Scientist: The target is a RusA family crossover junction endodeoxyribonuclease from Actinomycetes: MTTFFVPGRPTAQGSKRHVGGGRMIEASIYLKPWRKTIAEVATHHRARDAALFPDQALAVDLEFVVNRPKYAIGKLLPAIKRSTGDIDKLTRAVLDGLTGICYRDDSQVTALTARKRLAAPGEETGVWITYRRDNTHLEQDTPCVTPPSAATASPPPSPTTTPVP

The starting antibody Fv is: VH: EVQLQQSGAELARPGASVKLSCKASGYNFSVEYMQWVKQRPGQGLEWIGAIFALNDWIRYIQNFKGKATLTADKSSSTAYMQLSSLASEDSAVYYCARELQIDRRTIVDYWGQGTSVTVSS VL: DIVMTQSPASLSMAIGEKVTIRCITSTDISDILNWYQQKPGEPPKLLISEASKLEPGVPSRFSSSGYGTDFVFTIENMLSEDVADYYCLQTHSGLLTFGGGTKLEIK

In silico complex, binder last:
Amino acid sequence: MTTFFVPGRPTAQGSKRHVGGGRMIEASIYLKPWRKTIAEVATHHRARDAALFPDQALAVDLEFVVNRPKYAIGKLLPAIKRSTGDIDKLTRAVLDGLTGICYRDDSQVTALTARKRLAAPGEETGVWITYRRDNTHLEQDTPCVTPPSAATASPPPSPTTTPVP
Amino acid sequence: EVQLQQSGAELARPGASVKLSCKASGYNFSVEYMQWVKQRPGQGLEWIGAIFALNDWIRYIQNFKGKATLTADKSSSTAYMQLSSLASEDSAVYYCARELQIDRRTIVDYWGQGTSVTVSS
Amino acid sequence: DIVMTQSPASLSMAIGEKVTIRCITSTDISDILNWYQQKPGEPPKLLISEASKLEPGVPSRFSSSGYGTDFVFTIENMLSEDVADYYCLQTHSGLLTFGGGTKLEIK
Repeated sequence: MTTFFVPGRPTAQGSKRHVGGGRMIEASIYLKPWRKTIAEVATHHRARDAALFPDQALAVDLEFVVNRPKYAIGKLLPAIKRSTGDIDKLTRAVLDGLTGICYRDDSQVTALTARKRLAAPGEETGVWITYRRDNTHLEQDTPCVTPPSAATASPPPSPTTTPVP
Repeated sequence: EVQLQQSGAELARPGASVKLSCKASGYNFSVEYMQWVKQRPGQGLEWIGAIFALNDWIRYIQNFKGKATLTADKSSSTAYMQLSSLASEDSAVYYCARELQIDRRTIVDYWGQGTSVTVSS
Repeated sequence: DIVMTQSPASLSMAIGEKVTIRCITSTDISDILNWYQQKPGEPPKLLISEASKLEPGVPSRFSSSGYGTDFVFTIENMLSEDVADYYCLQTHSGLLTFGGGTKLEIK
């Protein structure tokens, strides 16, 4: 399990605009520098932690720390303003930045969590990245919450639970 | 093997500026924070700020905003701190120190030898 | 802002005695606290990281414990070479705050 912080301005990926001829380009000028920072910091930590195997399933946990505006100082507020970015687009930028470094292909990411919050006072903005092997496929199948009692005529749900990544 | 070599002592007049340097070796300079700390004679340690050289991400504690300016040169693995509008209270030893990140924890593990700044009229 | 209260500010101990220094924080910093020794004319030296982890080469007579807001640093069987200033440092949330320091002297 490897955890590290990438300082900077978390930047959304997937905001496109047309430039003619059916082509699309990324709309944010901040994205490329952000992805470069992710890649270089991840390379540093991968080399120190002896890189994961390229054919393994991985779990990735992301914690985005975004700028706290002046009117939120001293308040317990969520990071919901549009300027903080959509969490799925922020996640896309990070997953693409880790490709070829922490894993060969983002299809190897079989479990993903992401959280977005305002920076605490004095806390720098960026993203906490944790990645580890996802061994969920090695666990035994278990019945969901269906009781084994054959005497119950009550409507218990009975499907066999499959692991979710 | 990690070493932080700081520049030599500075003697300056009130109102002048000085630029201190901290040359790092033995680790990847651009992807670890460099911390700066002040210690007045006979006094405790006071944090000034930090720089992440890869993207020039800089933090200052409030009382040093406008007093200290942090920069870094990745190609020479050297961090700099400029102190402006020098006054007698700026007479101190200034340390650079490396912040190592291990998981969610940070450790300030290696310190430079310190640079003495003396402000006299 | 995190306030670090370090006590005592000065301490005189005889060789062989037990030294106890405390740091109290204004907010929960988990175990993200370090202890430093500083001898005259020298930079601070890291002794203990993560509130309790002894750094390589540090004698076992040094120890520390604590979690959250209350941290204790101990020297068992003080030696003359332990005369120094001691500081706690928190690095939680990327802010650095030093305790006020403890001057340790031989009685």

Where do they meet?

Colleague: The binder covers the target's N-terminal strand and loop around F5 and P7, a helix running from T37 to H44, and the loop around E124, with R48, E63 and W128 also involved. H: and L: mark the binder's heavy and light chains, each numbered sequentially, and unprefixed residues belong to the target. Every structure and binding effect here is a model's prediction, untested by experiment.

Scientist: Take H:W57R+H:Q101Y. In CDR-H2, H:W57 rests on P7 and G8. In CDR-H3, H:Q101 lies against F5 and hydrogen-bonds to R48 through its backbone. What happens?

Colleague: The pair is expected to hurt badly, and no reliable binding pose emerges. Losing a broad ring or crowding F5 could each be responsible, but this design cannot separate them.

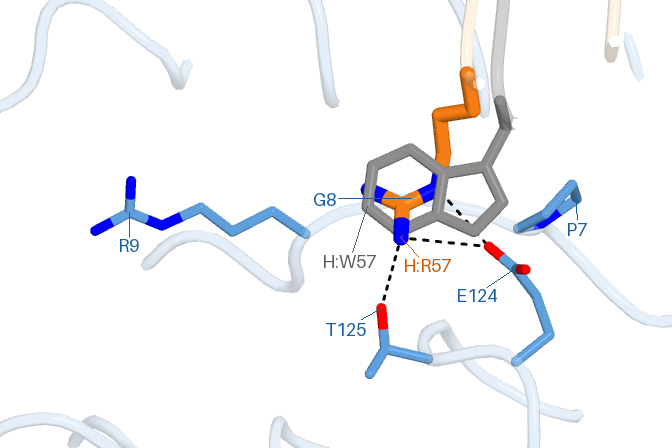
H:W57R near target P7, G8, R9 and E124, with the old side chain gray, the new one orange and target residues blue. Dashes in these pictures mark polar contacts in a single prediction; a bond that most other predictions lack is treated as absent in the text.

Scientist: What about H:R104F? That CDR-H3 arginine forms a salt bridge with E63 and leans on W128.

Colleague: It is expected to hurt greatly, leaving the binder's placement uncertain. Phenylalanine might suit a tryptophan neighbor, but it offers the acidic E63 neither charge nor hydrogen bonds, which is probably part of the cost.

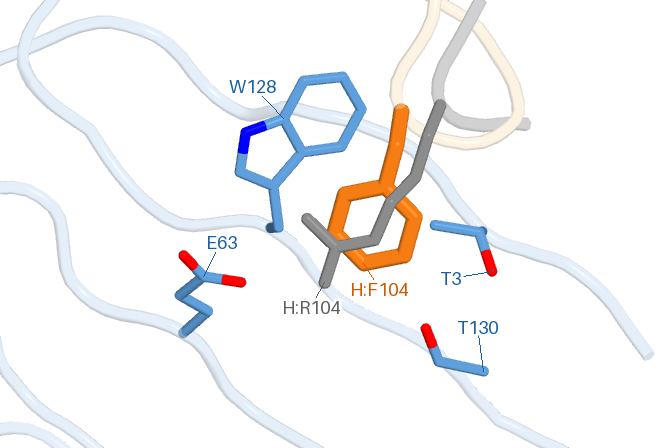
H:R104F with target T3, E63, W128 and T130.

Scientist: Next door, H:D103 only brushes M1, T3 and W128. How does H:D103E fare?

Colleague: Predicted binding is essentially unchanged. Glutamate skims the same residues, so a longer acid apparently finds no partner. Elsewhere H:W57 reaches R9 and L:S93 makes a backbone hydrogen bond with E123, but the parent sequence stays.

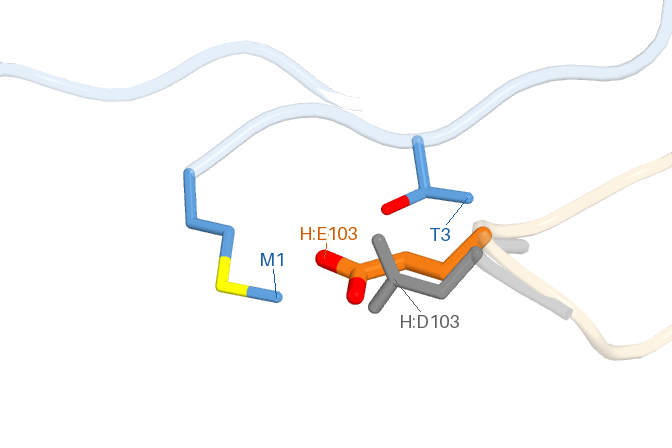
H:D103E beside target M1 and T3.

Scientist: H:L54 in CDR-H2 sits against T37 and E40 on the helix. And H:L54Y?

Colleague: That one is expected to hurt severely. The model cannot settle on a complex, perhaps because a large, rigid ring has no room so close to the helix.

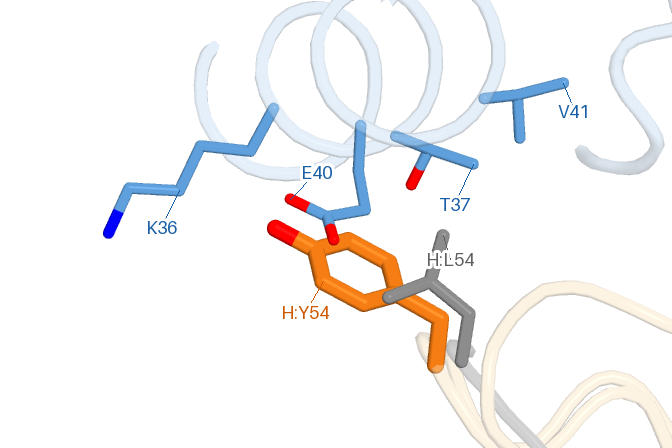
H:L54Y with target K36, T37, E40 and V41.

Scientist: In CDR-H1, H:N28 grazes the target histidine H44. What does H:N28Y do?

Colleague: It is expected to make little difference. Tyrosine does settle against H44, and the pose shifts, but an added contact need not be a net gain. The mutation is not kept.

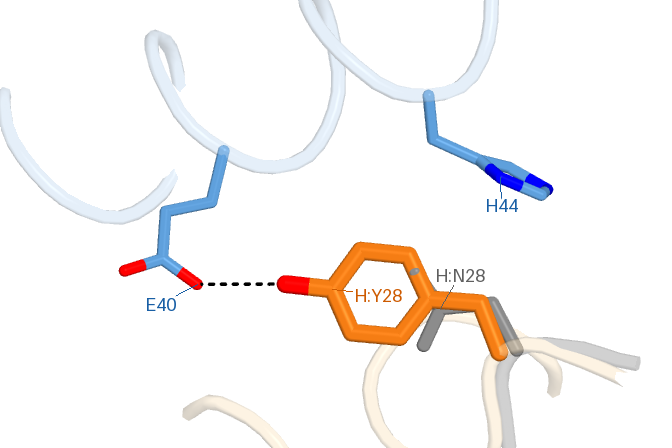
H:N28Y near target E40 and H44.

Scientist: Now H:N55S, in CDR-H2, where the asparagine hydrogen-bonds to the backbone of P7.

Colleague: Serine is expected to hurt a great deal, and gives no dependable pose. It is polar too, but probably too short to stand in for the amide. A target backbone has little freedom to move toward a shorter partner.

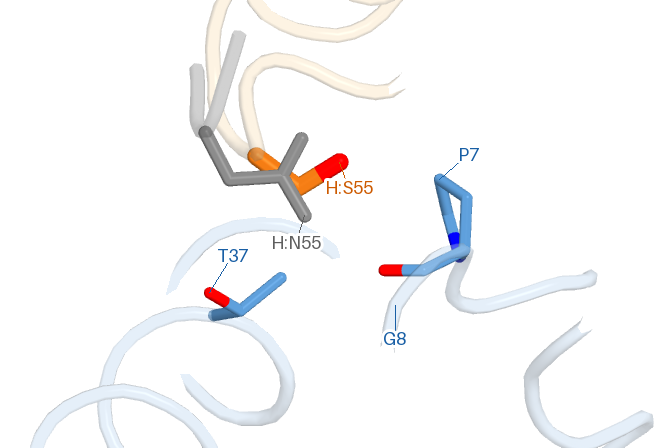
H:N55S laid onto the parent's pose, with target P7, G8 and T37.

Scientist: H:Y33 in CDR-H1 touches P7 and E124, and hydrogen-bonds to E124. What comes of H:Y33F?

Colleague: This is expected to help. The ring keeps both contacts while the hydrogen bond disappears. Possibly the hydroxyl does not repay the cost of shedding its water, and the ring is what counts. H:Y33F enters the parent sequence.

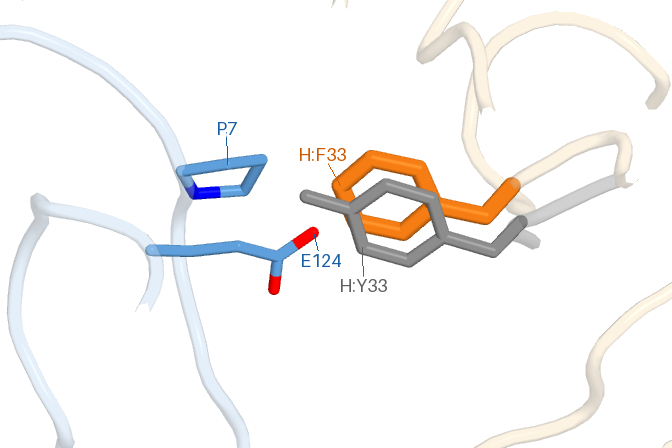
H:Y33F with target P7 and E124.

Scientist: On that parent, consider H:V31G+H:F52L. H:V31 in CDR-H1 contacts V41 and H44, and H:F52 in CDR-H2 contacts P7 and V41.

Colleague: Together they are expected to hurt heavily, and the model finds no convincing arrangement. Both remove nonpolar bulk around V41, which plausibly hollows out a hydrophobic patch, though their separate shares are unknown.

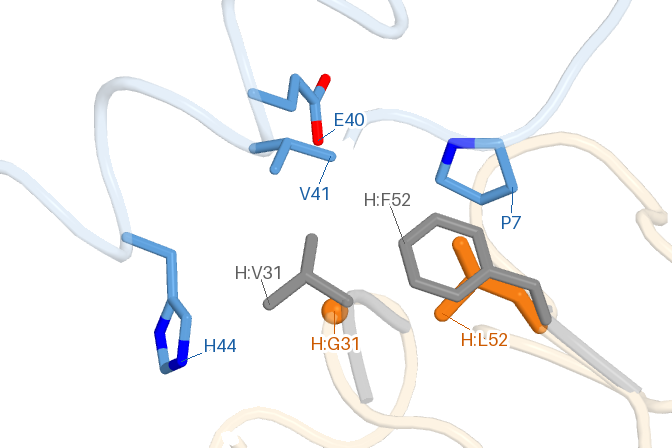
H:V31G+H:F52L laid onto the parent's pose, with target P7, E40, V41 and H44.

Scientist: And H:Q101Y alone? The glutamine now lies against F4, F5 and W128, bonding to the backbone of F5 and, through its own backbone, to R48.

Colleague: It is expected to hurt. The binder adopts another pose, with tyrosine against K32 and R35 and hydrogen-bonded to R35. The ring probably cannot copy the slim amide's fit along the strand. This may explain some of the earlier pair's loss, although the parent differs.

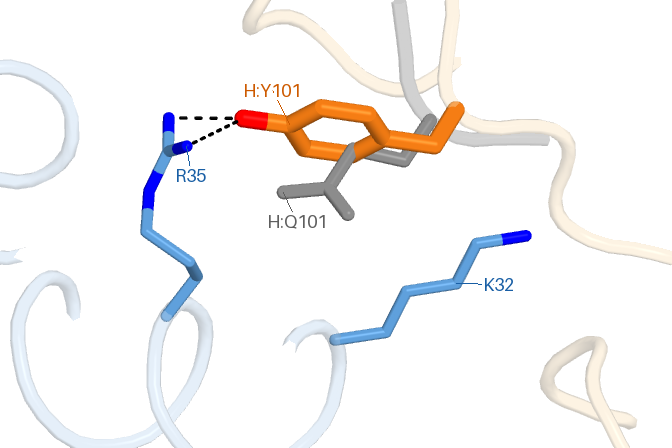
H:Q101Y with target K32 and R35, the old binder laid onto the new pose.

Scientist: Its neighbor H:I102 makes only glancing contact with R48. How about H:I102E?

Colleague: Expect that to hurt. Glutamate forms no lasting contact with the target, so the nearby arginine yields no salt bridge. The contacts leave the loss unexplained, though isoleucine might support the loop's shape.

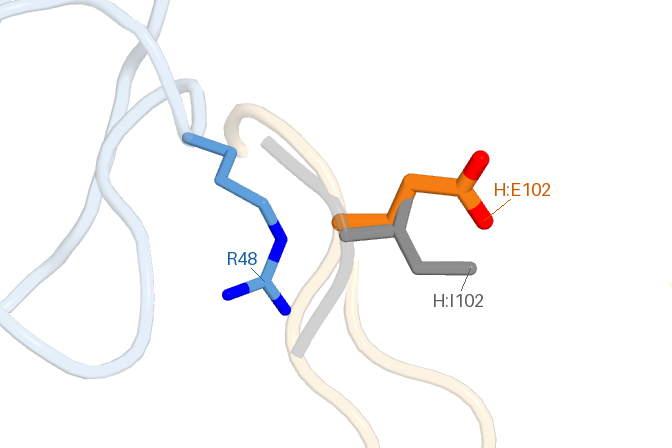
H:I102E near target R48.

Scientist: H:R59 in CDR-H2 rests on E124, forms a salt bridge with it and hydrogen-bonds to the backbone of G122. What follows from H:R59D?

Colleague: Reversing the charge is expected to hurt. The binder docks differently, leaving aspartate near another acid, E40. In the original pose it would face E124, so this site likely prefers a positive partner.

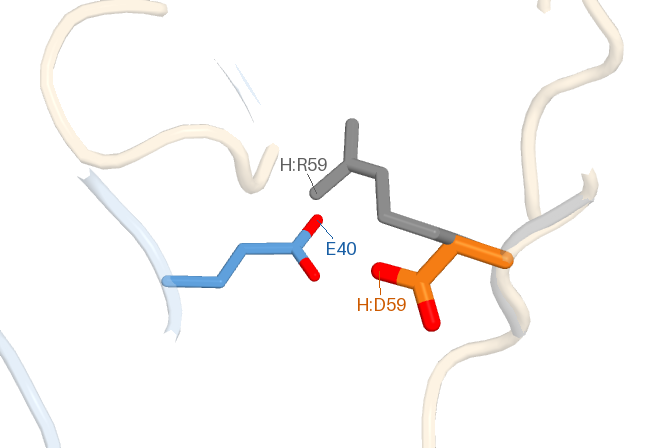
H:R59D with target E40, the old binder laid onto the new pose.

Scientist: Back to H:N55 and its bond to the P7 backbone. What about H:N55G?

Colleague: Glycine is also expected to hurt sharply, with no trustworthy pose. As with serine, the amide is gone, which strengthens the inference that its reach and hydrogen bonding matter.

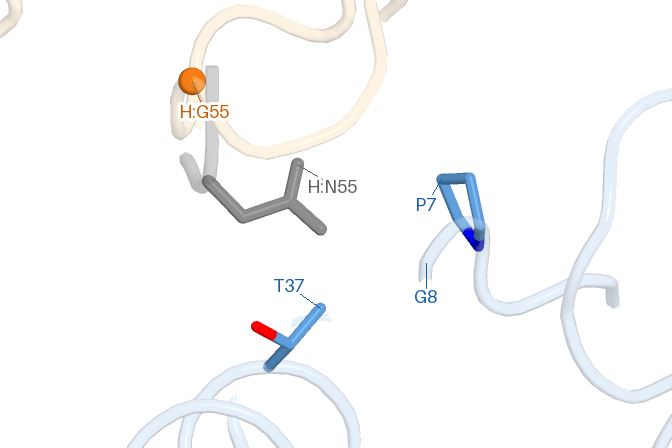
H:N55G laid onto the parent's pose, with target P7, G8 and T37.

Scientist: In CDR-L3, L:S93 just skims G122 and E123. What does L:S93H bring?

Colleague: The expected effect is about neutral. Histidine meets A120 and E123 and hydrogen-bonds to E123, but on an exposed loop that may merely replace bonds to water. The parent sequence keeps serine.

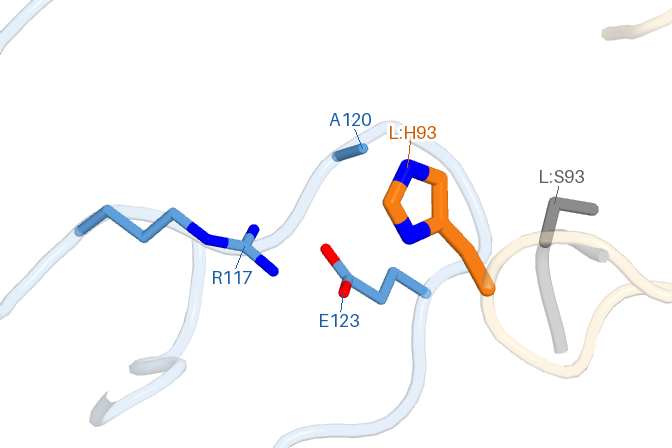
L:S93H with target R117, A120 and E123.

Scientist: Then H:R104H, again at the arginine that pairs with E63 and lies on W128?

Colleague: It is expected to hurt considerably, and no clear pose results. Histidine is shorter and mostly uncharged at neutral pH, so it probably cannot serve both partners as arginine does.

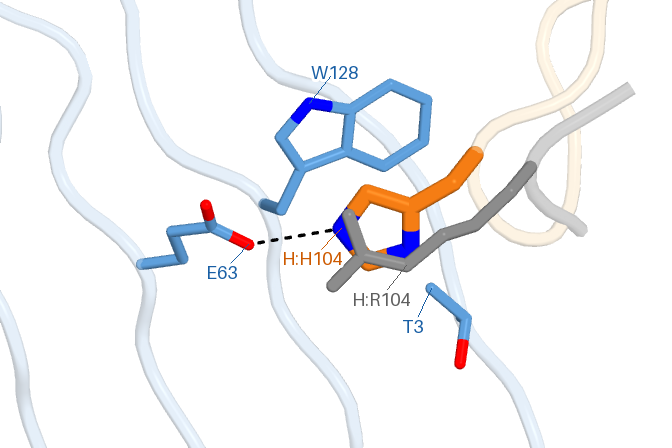
H:R104H with target T3, E63 and W128.

Scientist: And H:R104K+L:L95I? That changes the same arginine, along with the CDR-L3 leucine resting on G122.

Colleague: This combination is expected to hurt substantially. Yet lysine retains the E63 salt bridge and touches T3 and W128, while isoleucine still meets G122, so the contacts do not explain it. Arginine's flat guanidinium may matter beyond its charge, or the branching of isoleucine may fit poorly.

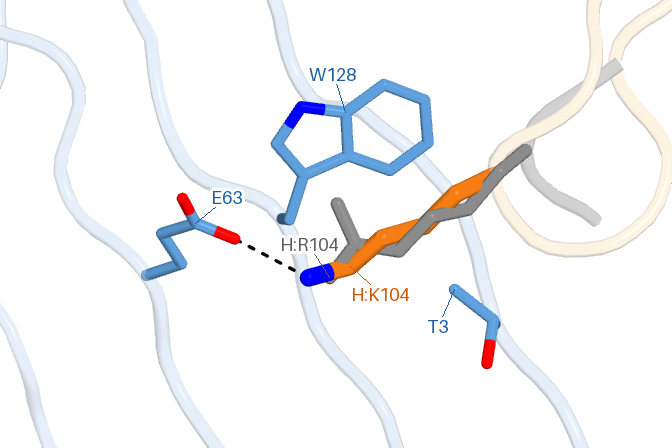
H:R104K with target T3, E63 and W128.

Scientist: H:D103 still only grazes T3 and W128. What is the outlook for H:D103G?

Colleague: It is expected to help. Glycine remains just as marginal a contact, while H:N55 now also touches T37. Since glutamate changes little, shedding an unpaired charge or freeing the backbone beside H:R104 may be the benefit. It joins H:Y33F in the parent sequence.

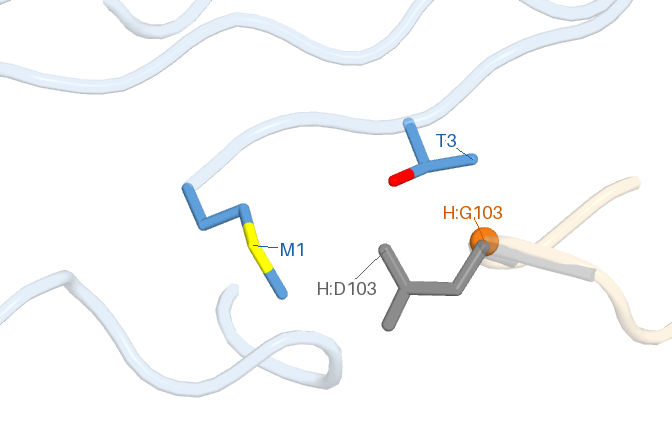
H:D103G beside target M1 and T3.

Scientist: What of H:L54A+L:T91V? The leucine lies against T37 and E40, and the CDR-L3 threonine has no consistent target contact.

Colleague: These two are expected to help, and both are kept. Alanine only brushes E40, and valine has no stable target contact either. The pose shifts, bringing H:V31 against E40 and V41, and L:H92 against G122. A smaller residue at H:54 may let the helix settle closer, consistent with the tyrosine result, but neither mutation is assessed alone.

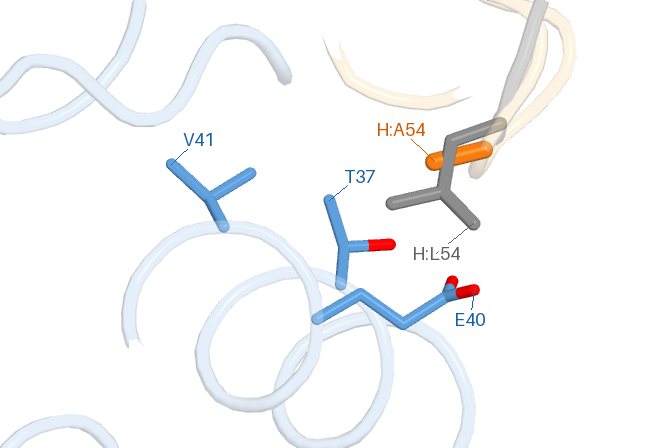
H:L54A with target T37, E40 and V41.

Scientist: Which design is best overall?

Colleague: The one carrying H:Y33F+H:L54A+H:D103G+L:T91V. Its predicted binding is far better than the starting design's, and its interface is modelled with confidence. The sequence is: VH: EVQLQQSGAELARPGASVKLSCKASGYNFSVEFMQWVKQRPGQGLEWIGAIFAANDWIRYIQNFKGKATLTADKSSSTAYMQLSSLASEDSAVYYCARELQIGRRTIVDYWGQGTSVTVSS VL: DIVMTQSPASLSMAIGEKVTIRCITSTDISDILNWYQQKPGEPPKLLISEASKLEPGVPSRFSSSGYGTDFVFTIENMLSEDVADYYCLQVHSGLLTFGGGTKLEIK

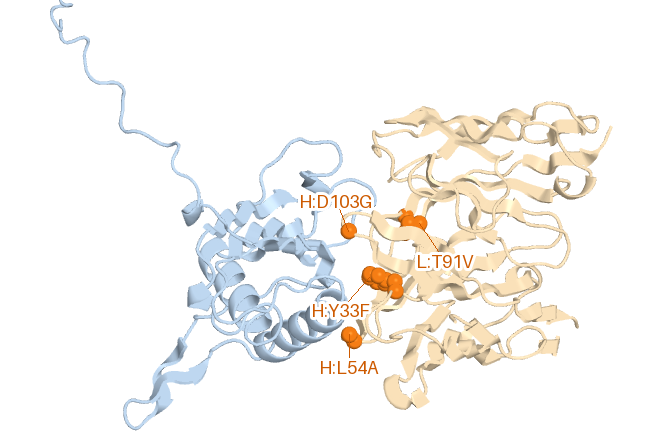
The whole final complex, with the target pale blue, the binder pale orange and side chains that differ from the start as orange spheres.

Scientist: So what does this target want from a binder?

Colleague: The predictions favor nonpolar cover over P7 and V41, supplied by H:F33, H:F52 and H:V31, with H:W57 alongside on G8, R9 and E124. They favor amides that reach the target's backbone, H:N55 at P7 and H:Q101 at F5. The acids are best met by arginines, H:R59 at E124 and H:R104 at E63 and W128. Around these, H:E32 hydrogen-bonds to H44, and the light chain covers the loop from P121 to E124. The framework residue H:K74 sits near the like-charged K36, a possible weakness that remains unexplored.

They also favor glycine at H:103 and, tentatively, a small residue at H:54. They argue against tyrosine at H:54 or H:101, acids at H:59 or H:102, shortening H:N55, replacing H:R104, and trimming H:V31 and H:F52 together. Extra contacts at H:28 or L:93 bring no clear predicted gain, whereas the mutations that are expected to help mostly remove bulk or polarity while preserving the central contacts.